Interviewer: The target is an ACT domain-containing protein from Verrucomicrobiota: MNTVKLAAVFGENKPGHLARLTAALADAKANIRWITIATSEKIGVIKILVDKHEPACHALREHGFTVSQLEVLAVDVPDRPGGLHAVAEVLSKHGINLENASGFVTSTHRRAVLLFETKDPETAAHVLKKSGLHLFSQEEILTI

The starting design is a 64-residue minibinder: MKSLRELFEDLKEEAKKNPGYFTPEFFDILEYAIKAAKDQGNEDEEALLREMYRLLKEEVKKRQ

The predicted pose of the binder on its target:
Amino acid sequence: MNTVKLAAVFGENKPGHLARLTAALADAKANIRWITIATSEKIGVIKILVDKHEPACHALREHGFTVSQLEVLAVDVPDRPGGLHAVAEVLSKHGINLENASGFVTSTHRRAVLLFETKDPETAAHVLKKSGLHLFSQEEILTI
Amino acid sequence: MKSLRELFEDLKEEAKKNPGYFTPEFFDILEYAIKAAKDQGNEDEEALLREMYRLLKEEVKKRQ
């Protein structure tokens, strides 16, 4: 499967929530590879890519966090003008709706990663691969 | 559970005053919470969050 697992942690949008979350992950010796936060009104979700997904989710739940697992697509995007546009055109052409999307760049390899949610990740992954795009596996995303 | 019920009451009042603040993004976040409560087997929390979702959706819909 060409999907990546994220931990999605729901909580109130209040100071200290991130500190408590990251302390629990540190106690579990889980290494955060990527993090993003989405908020609306008094609530938010913190989405995290960690090196040991299942143990990290378990540890967070033991510390009282409300945690769900997300399966997302991680698209390998050339980090140059037009790279993201090419990916966006493939998505548009095939009617793939992005529920949520985030991007980041690797520090030394000029590779950008587009992480996004969609309703049918298996179908979207098939379409993207057939269009010539590379999708990172869980193992690959943790090594770049 | 006290703080989740308190949050629900605050959001109910806000939805009456400012329904336009309750965008699809807000409800997406609430869906993450419902899924997480379900995955953890926390039936009381799941039920409260689902009621929250339903009532807030209804309140926002009324302003049409």

What does the site look like?

Designer: It is mostly strands, carrying target F10, V45, K47 and T66 through L70, with E41 and K42 in a loop and R61 on a helix. All structures and binding effects here are computed, and none has been tested experimentally.

Interviewer: How does the binder fare with L7F/F26I/E45S, one change in each helix?

Designer: The starting design has no reliable placement, so the old contacts are unknown. This candidate ranks worse. It cannot be placed either, leaving no contacts to explain why, and the start remains the parent sequence.

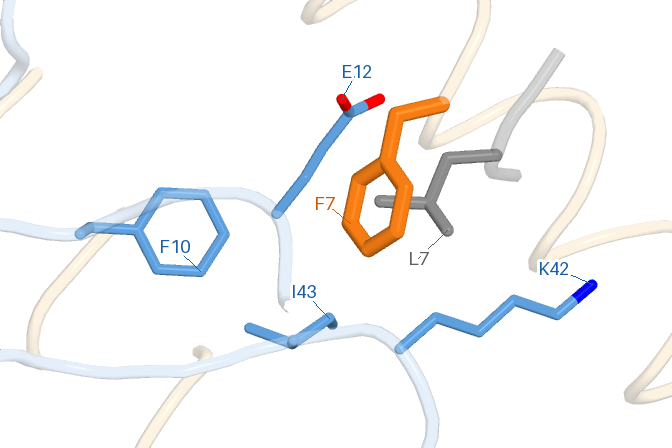
Binder change L7F near target F10, E12, K42 and I43, with the old side chain gray, the new one orange and target residues blue. These views use one predicted model apiece and draw its polar contacts as dashes; the text counts only contacts that most of the models share.

Interviewer: What about Y21F, in the binder's loop?

Designer: Y21 has no known partners. The ranking is about level, and although F21 rests against target E41, the change is not kept.

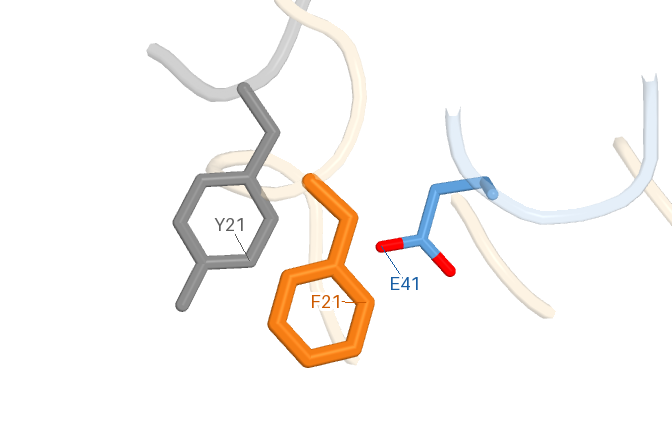
Y21F beside target E41.

Interviewer: And Y21N/Y32H/D39E, spanning that loop and helix 2?

Designer: Again the old contacts are unknown. The candidate ranks better and becomes the parent sequence. N21 meets target E41, while H32 lies against target V45, K47 and L70, hydrogen-bonding to the lysine. E39 forms a salt bridge with target R61, touches S68 and hydrogen-bonds to the Q69 backbone. These polar links may orient helix 2, but no single change can take the credit.

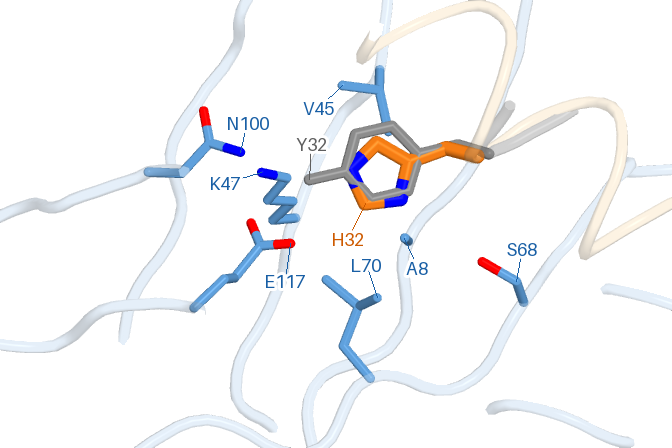
Y32H among target V45, K47 and L70.

Interviewer: What does E14H/A36E/E45L do?

Designer: Binder E14 sits near the like-charged target E41, A36 lies against target T66, V67 and S68, and E45 grazes that threonine. The candidate ranks far worse and is dropped, with no dependable pose. Glutamate may not fit at 36, though the other changes could contribute.

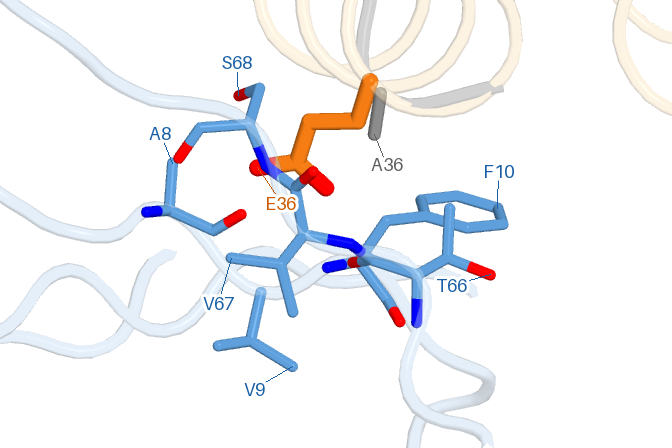
A36E overlaid on the earlier pose, by target T66, V67 and S68.

Interviewer: And A33G, in helix 2?

Designer: A33 presses on target F10. The change is predicted to stabilize the complex greatly and is kept. G33 only brushes target F10 and T66, but binder Q40 now reaches T66 and binder L49 reaches F10. Removing the methyl group probably lets the helices settle closer to the sheet.

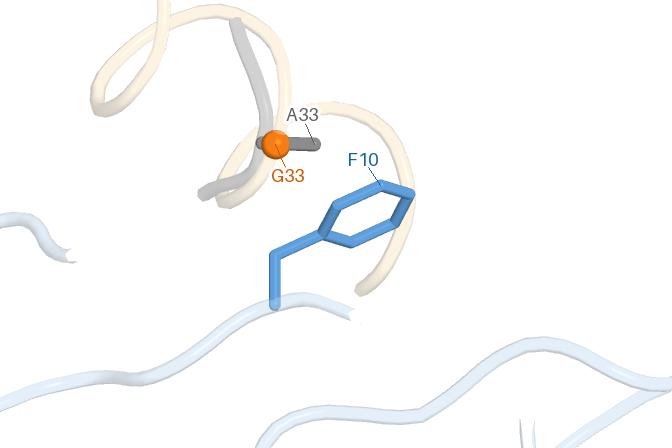
A33G beside target F10.

Interviewer: How about L7E, in helix 1?

Designer: L7 leans on target E12 and K42. Glutamate ranks worse, so leucine stays. The likely cost is trading that packing for a negative charge beside target E12.

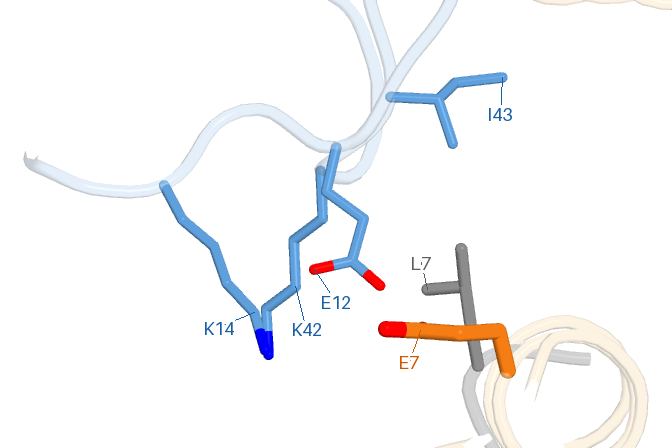
L7E near target E12 and K42.

Interviewer: What happens with E6R/N21K?

Designer: E6, in helix 1, has no consistent partner, and N21 touches target E41. The pair ranks better and carries forward. K21 still touches that glutamate, plausibly with a favorable attraction, whereas R6 approaches the positive target K14, which does not explain a gain. Their effects cannot be separated.

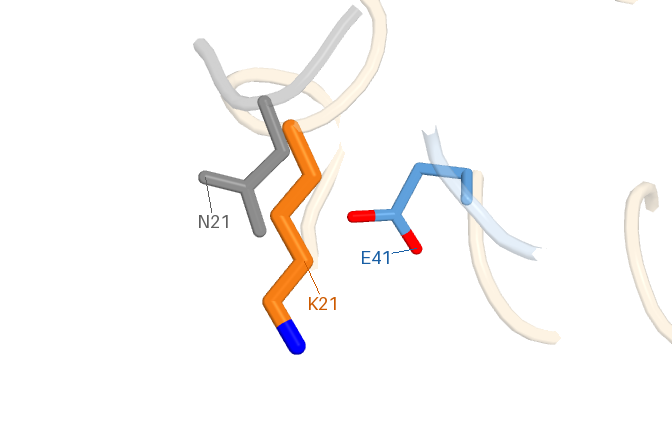
N21K beside target E41.

Interviewer: And E39Y?

Designer: In this parent sequence, E39 touches target S68 and hydrogen-bonds to the Q69 backbone. Tyrosine is predicted to destabilize the complex and is discarded. It finds no lasting partner, and binder K35 loses its packing against target S68. The ring apparently cannot replace the carboxylate's hydrogen bond.

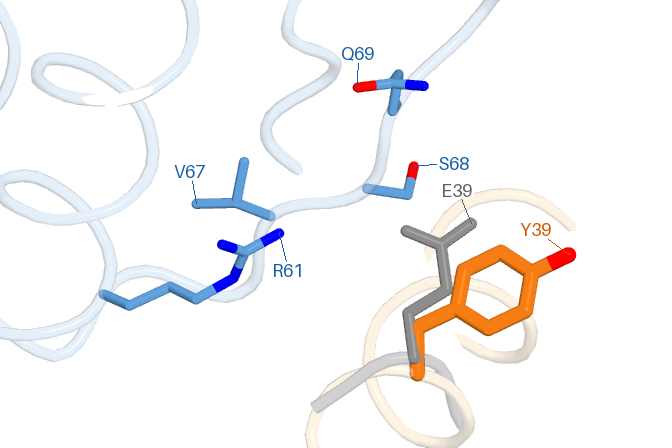
E39Y near target R61, S68 and Q69.

Interviewer: What about H32R?

Designer: H32 lies across target V45, K47 and L70. Arginine ranks worse and is not kept. It retains the valine contact and forms a salt bridge with target E117, but brings positive charge near target K47. Binder I29, L30 and K35 each lose a contact, although binder E45 gains target T66. Repulsion and extra length may shift helix 2.

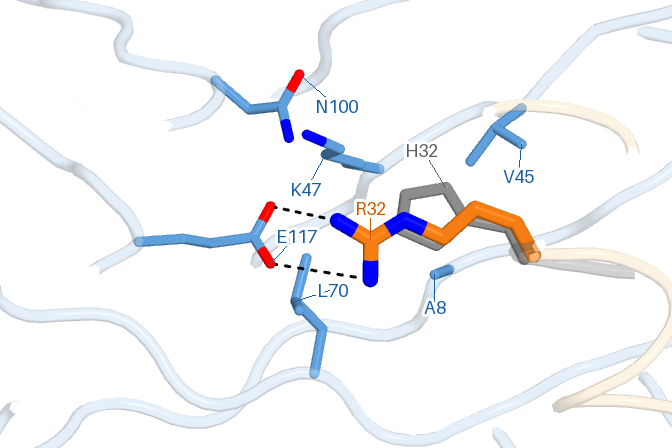
H32R among target V45, K47 and E117.

Interviewer: And H32Y, restoring the starting residue?

Designer: Against that same histidine, the ranking hardly moves, so H32 stays. Tyrosine keeps the packing and hydrogen-bonds to target K47, N100 and E117, while binder I29 loses target V45. Extra hydrogen bonds need not pay, perhaps because polar groups give up water to form them.

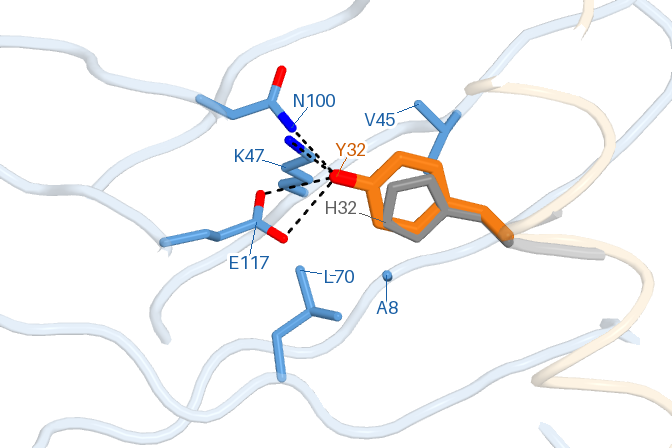
H32Y among target K47, N100 and E117.

Interviewer: What does A36G do?

Designer: A36, in helix 2, sits against target T66, V67 and S68. Glycine is predicted to stabilize the complex and joins the parent sequence. It only skims those residues, but binder E39 regains its salt bridge to target R61, and binder E45 meets target T66. A closer approach seems to outweigh glycine's usual cost to a helix.

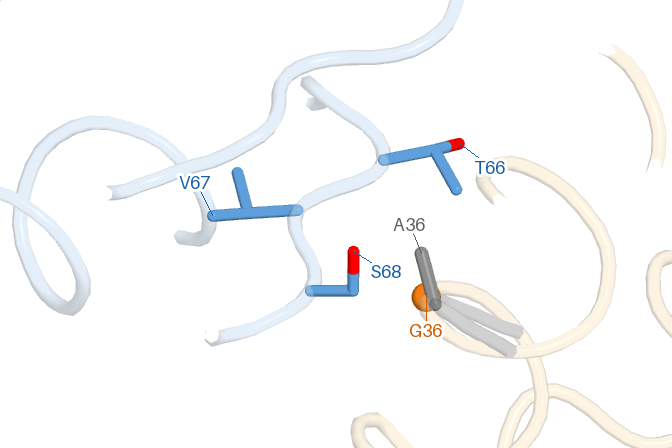
A36G beside target T66, V67 and S68.

Interviewer: How does L7R/G33V/E39N fare?

Designer: L7 contacts target E12 and K42, G33 brushes target F10 and T66, and E39 engages target R61, S68 and Q69. The candidate ranks far worse and is set aside, with no trustworthy placement. Valine may crowd the sheet, but the leucine's packing and the salt bridge are also at stake.

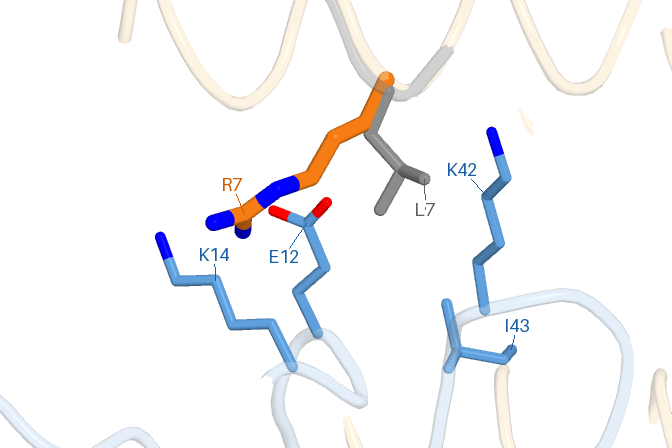
L7R overlaid on the earlier pose, near target E12, K14 and K42.

Interviewer: And G33F/K35N/G36I, all in helix 2?

Designer: The glycines lightly touch target F10 and T66 through S68, while K35 contacts target S68 and hydrogen-bonds to the Q69 backbone. These changes are predicted to destabilize the complex severely and are dropped. No clear pose emerges. Bulk at the glycine positions could hold the helix away, though losing K35 may matter too.

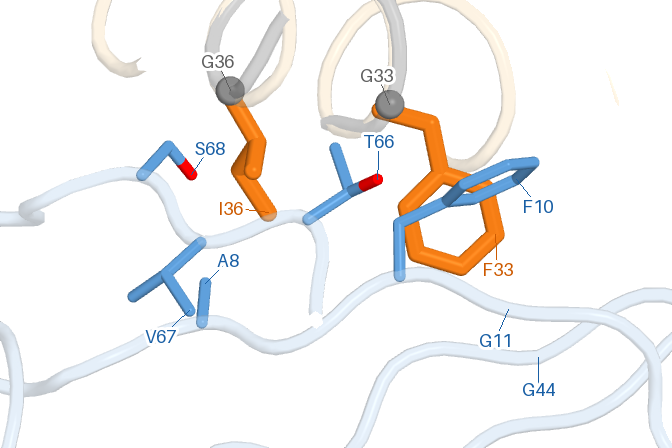
G33F and G36I overlaid on the earlier pose, by target F10, T66, V67 and S68.

Interviewer: What about E25N/F26W/G33L, in the same helix?

Designer: E25 grazes target A38 and T39, F26 nestles against target S40, E41 and I43, and G33 faces target F10. This ranks far worse, cannot be placed reliably and is not kept. Every candidate that enlarges G33 fares badly, suggesting crowding, but each carries other changes.

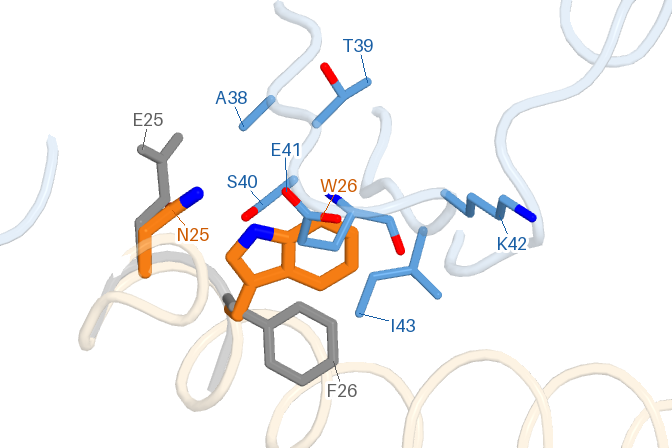
F26W and E25N overlaid on the earlier pose, along target A38 through I43.

Interviewer: And E14M, in helix 1?

Designer: E14 lies near target E41, acid beside acid. Methionine ranks about the same, so E14 remains. M14 contacts target E41 and K42, but binder L11 loses target E41 and binder Q40 loses its packing against target T66. Gains and losses may cancel.

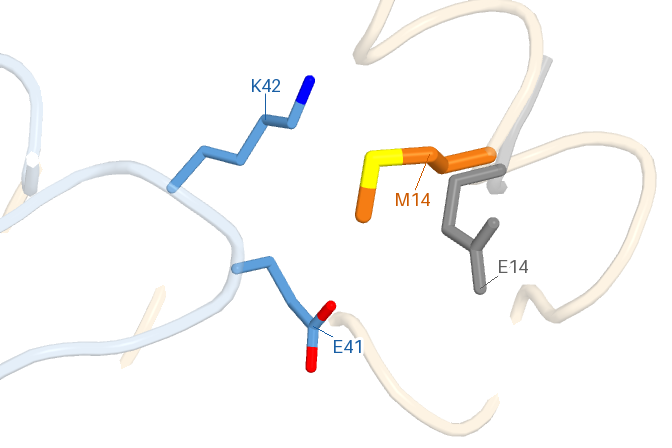
E14M beside target E41 and K42.

Interviewer: What does E39K do?

Designer: E39 pairs with target R61, touches S68 and hydrogen-bonds to the Q69 backbone. Lysine is predicted to destabilize the complex greatly and is rejected. No convincing pose remains, probably because reversing the charge turns attraction into repulsion and removes a hydrogen-bond acceptor.

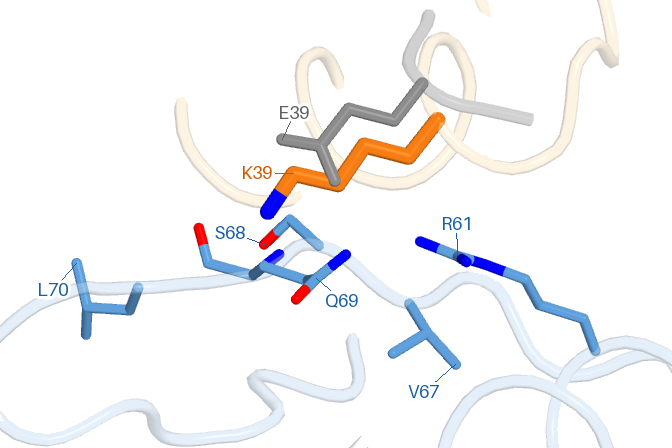
E39K overlaid on the earlier pose, near target R61, S68 and Q69.

Interviewer: Which design is best overall?

Designer: The one carrying E6R/Y21K/Y32H/A33G/A36G/D39E, which ranks far better than the start and has a confidently modeled interface: MKSLRRLFEDLKEEAKKNPGKFTPEFFDILEHGIKGAKEQGNEDEEALLREMYRLLKEEVKKRQ

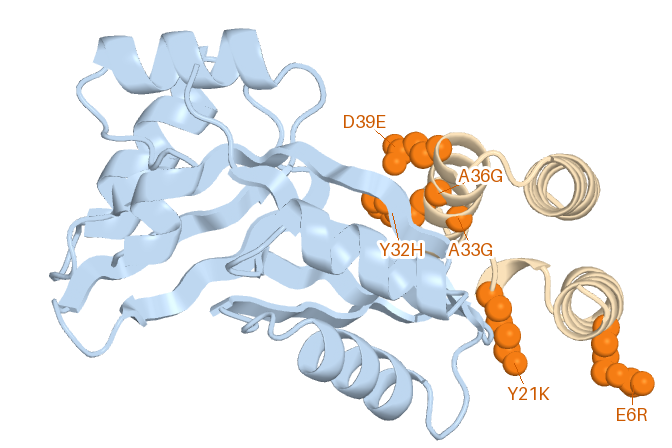
The final complex, with the target pale blue, the binder pale orange and side chains that differ from the start as orange spheres.

Interviewer: What does this target want from a binder?

Designer: The predictions favor a helix lying close against the sheet, with glycine at binder positions 33 and 36, where even alanine ranks worse. They favor glutamate at 39, facing target R61 and the Q69 backbone, and histidine or tyrosine at 32, over target V45, K47 and L70. Leucine suits position 7, and lysine at 21 may suit target E41, though it was not assessed alone.

Around these, binder F26 and I29 cover the target stretch from A38 to V45, binder L30 and L49 meet target F10, and binder K35 and Q40 hydrogen-bond to the target backbone. Those roles rest on modeled contacts rather than isolated changes.

The predictions argue against bulk at binder positions 33 and 36, tyrosine at 39, and new like-charge pairings from glutamate at 7, arginine at 32 or, especially, lysine at 39.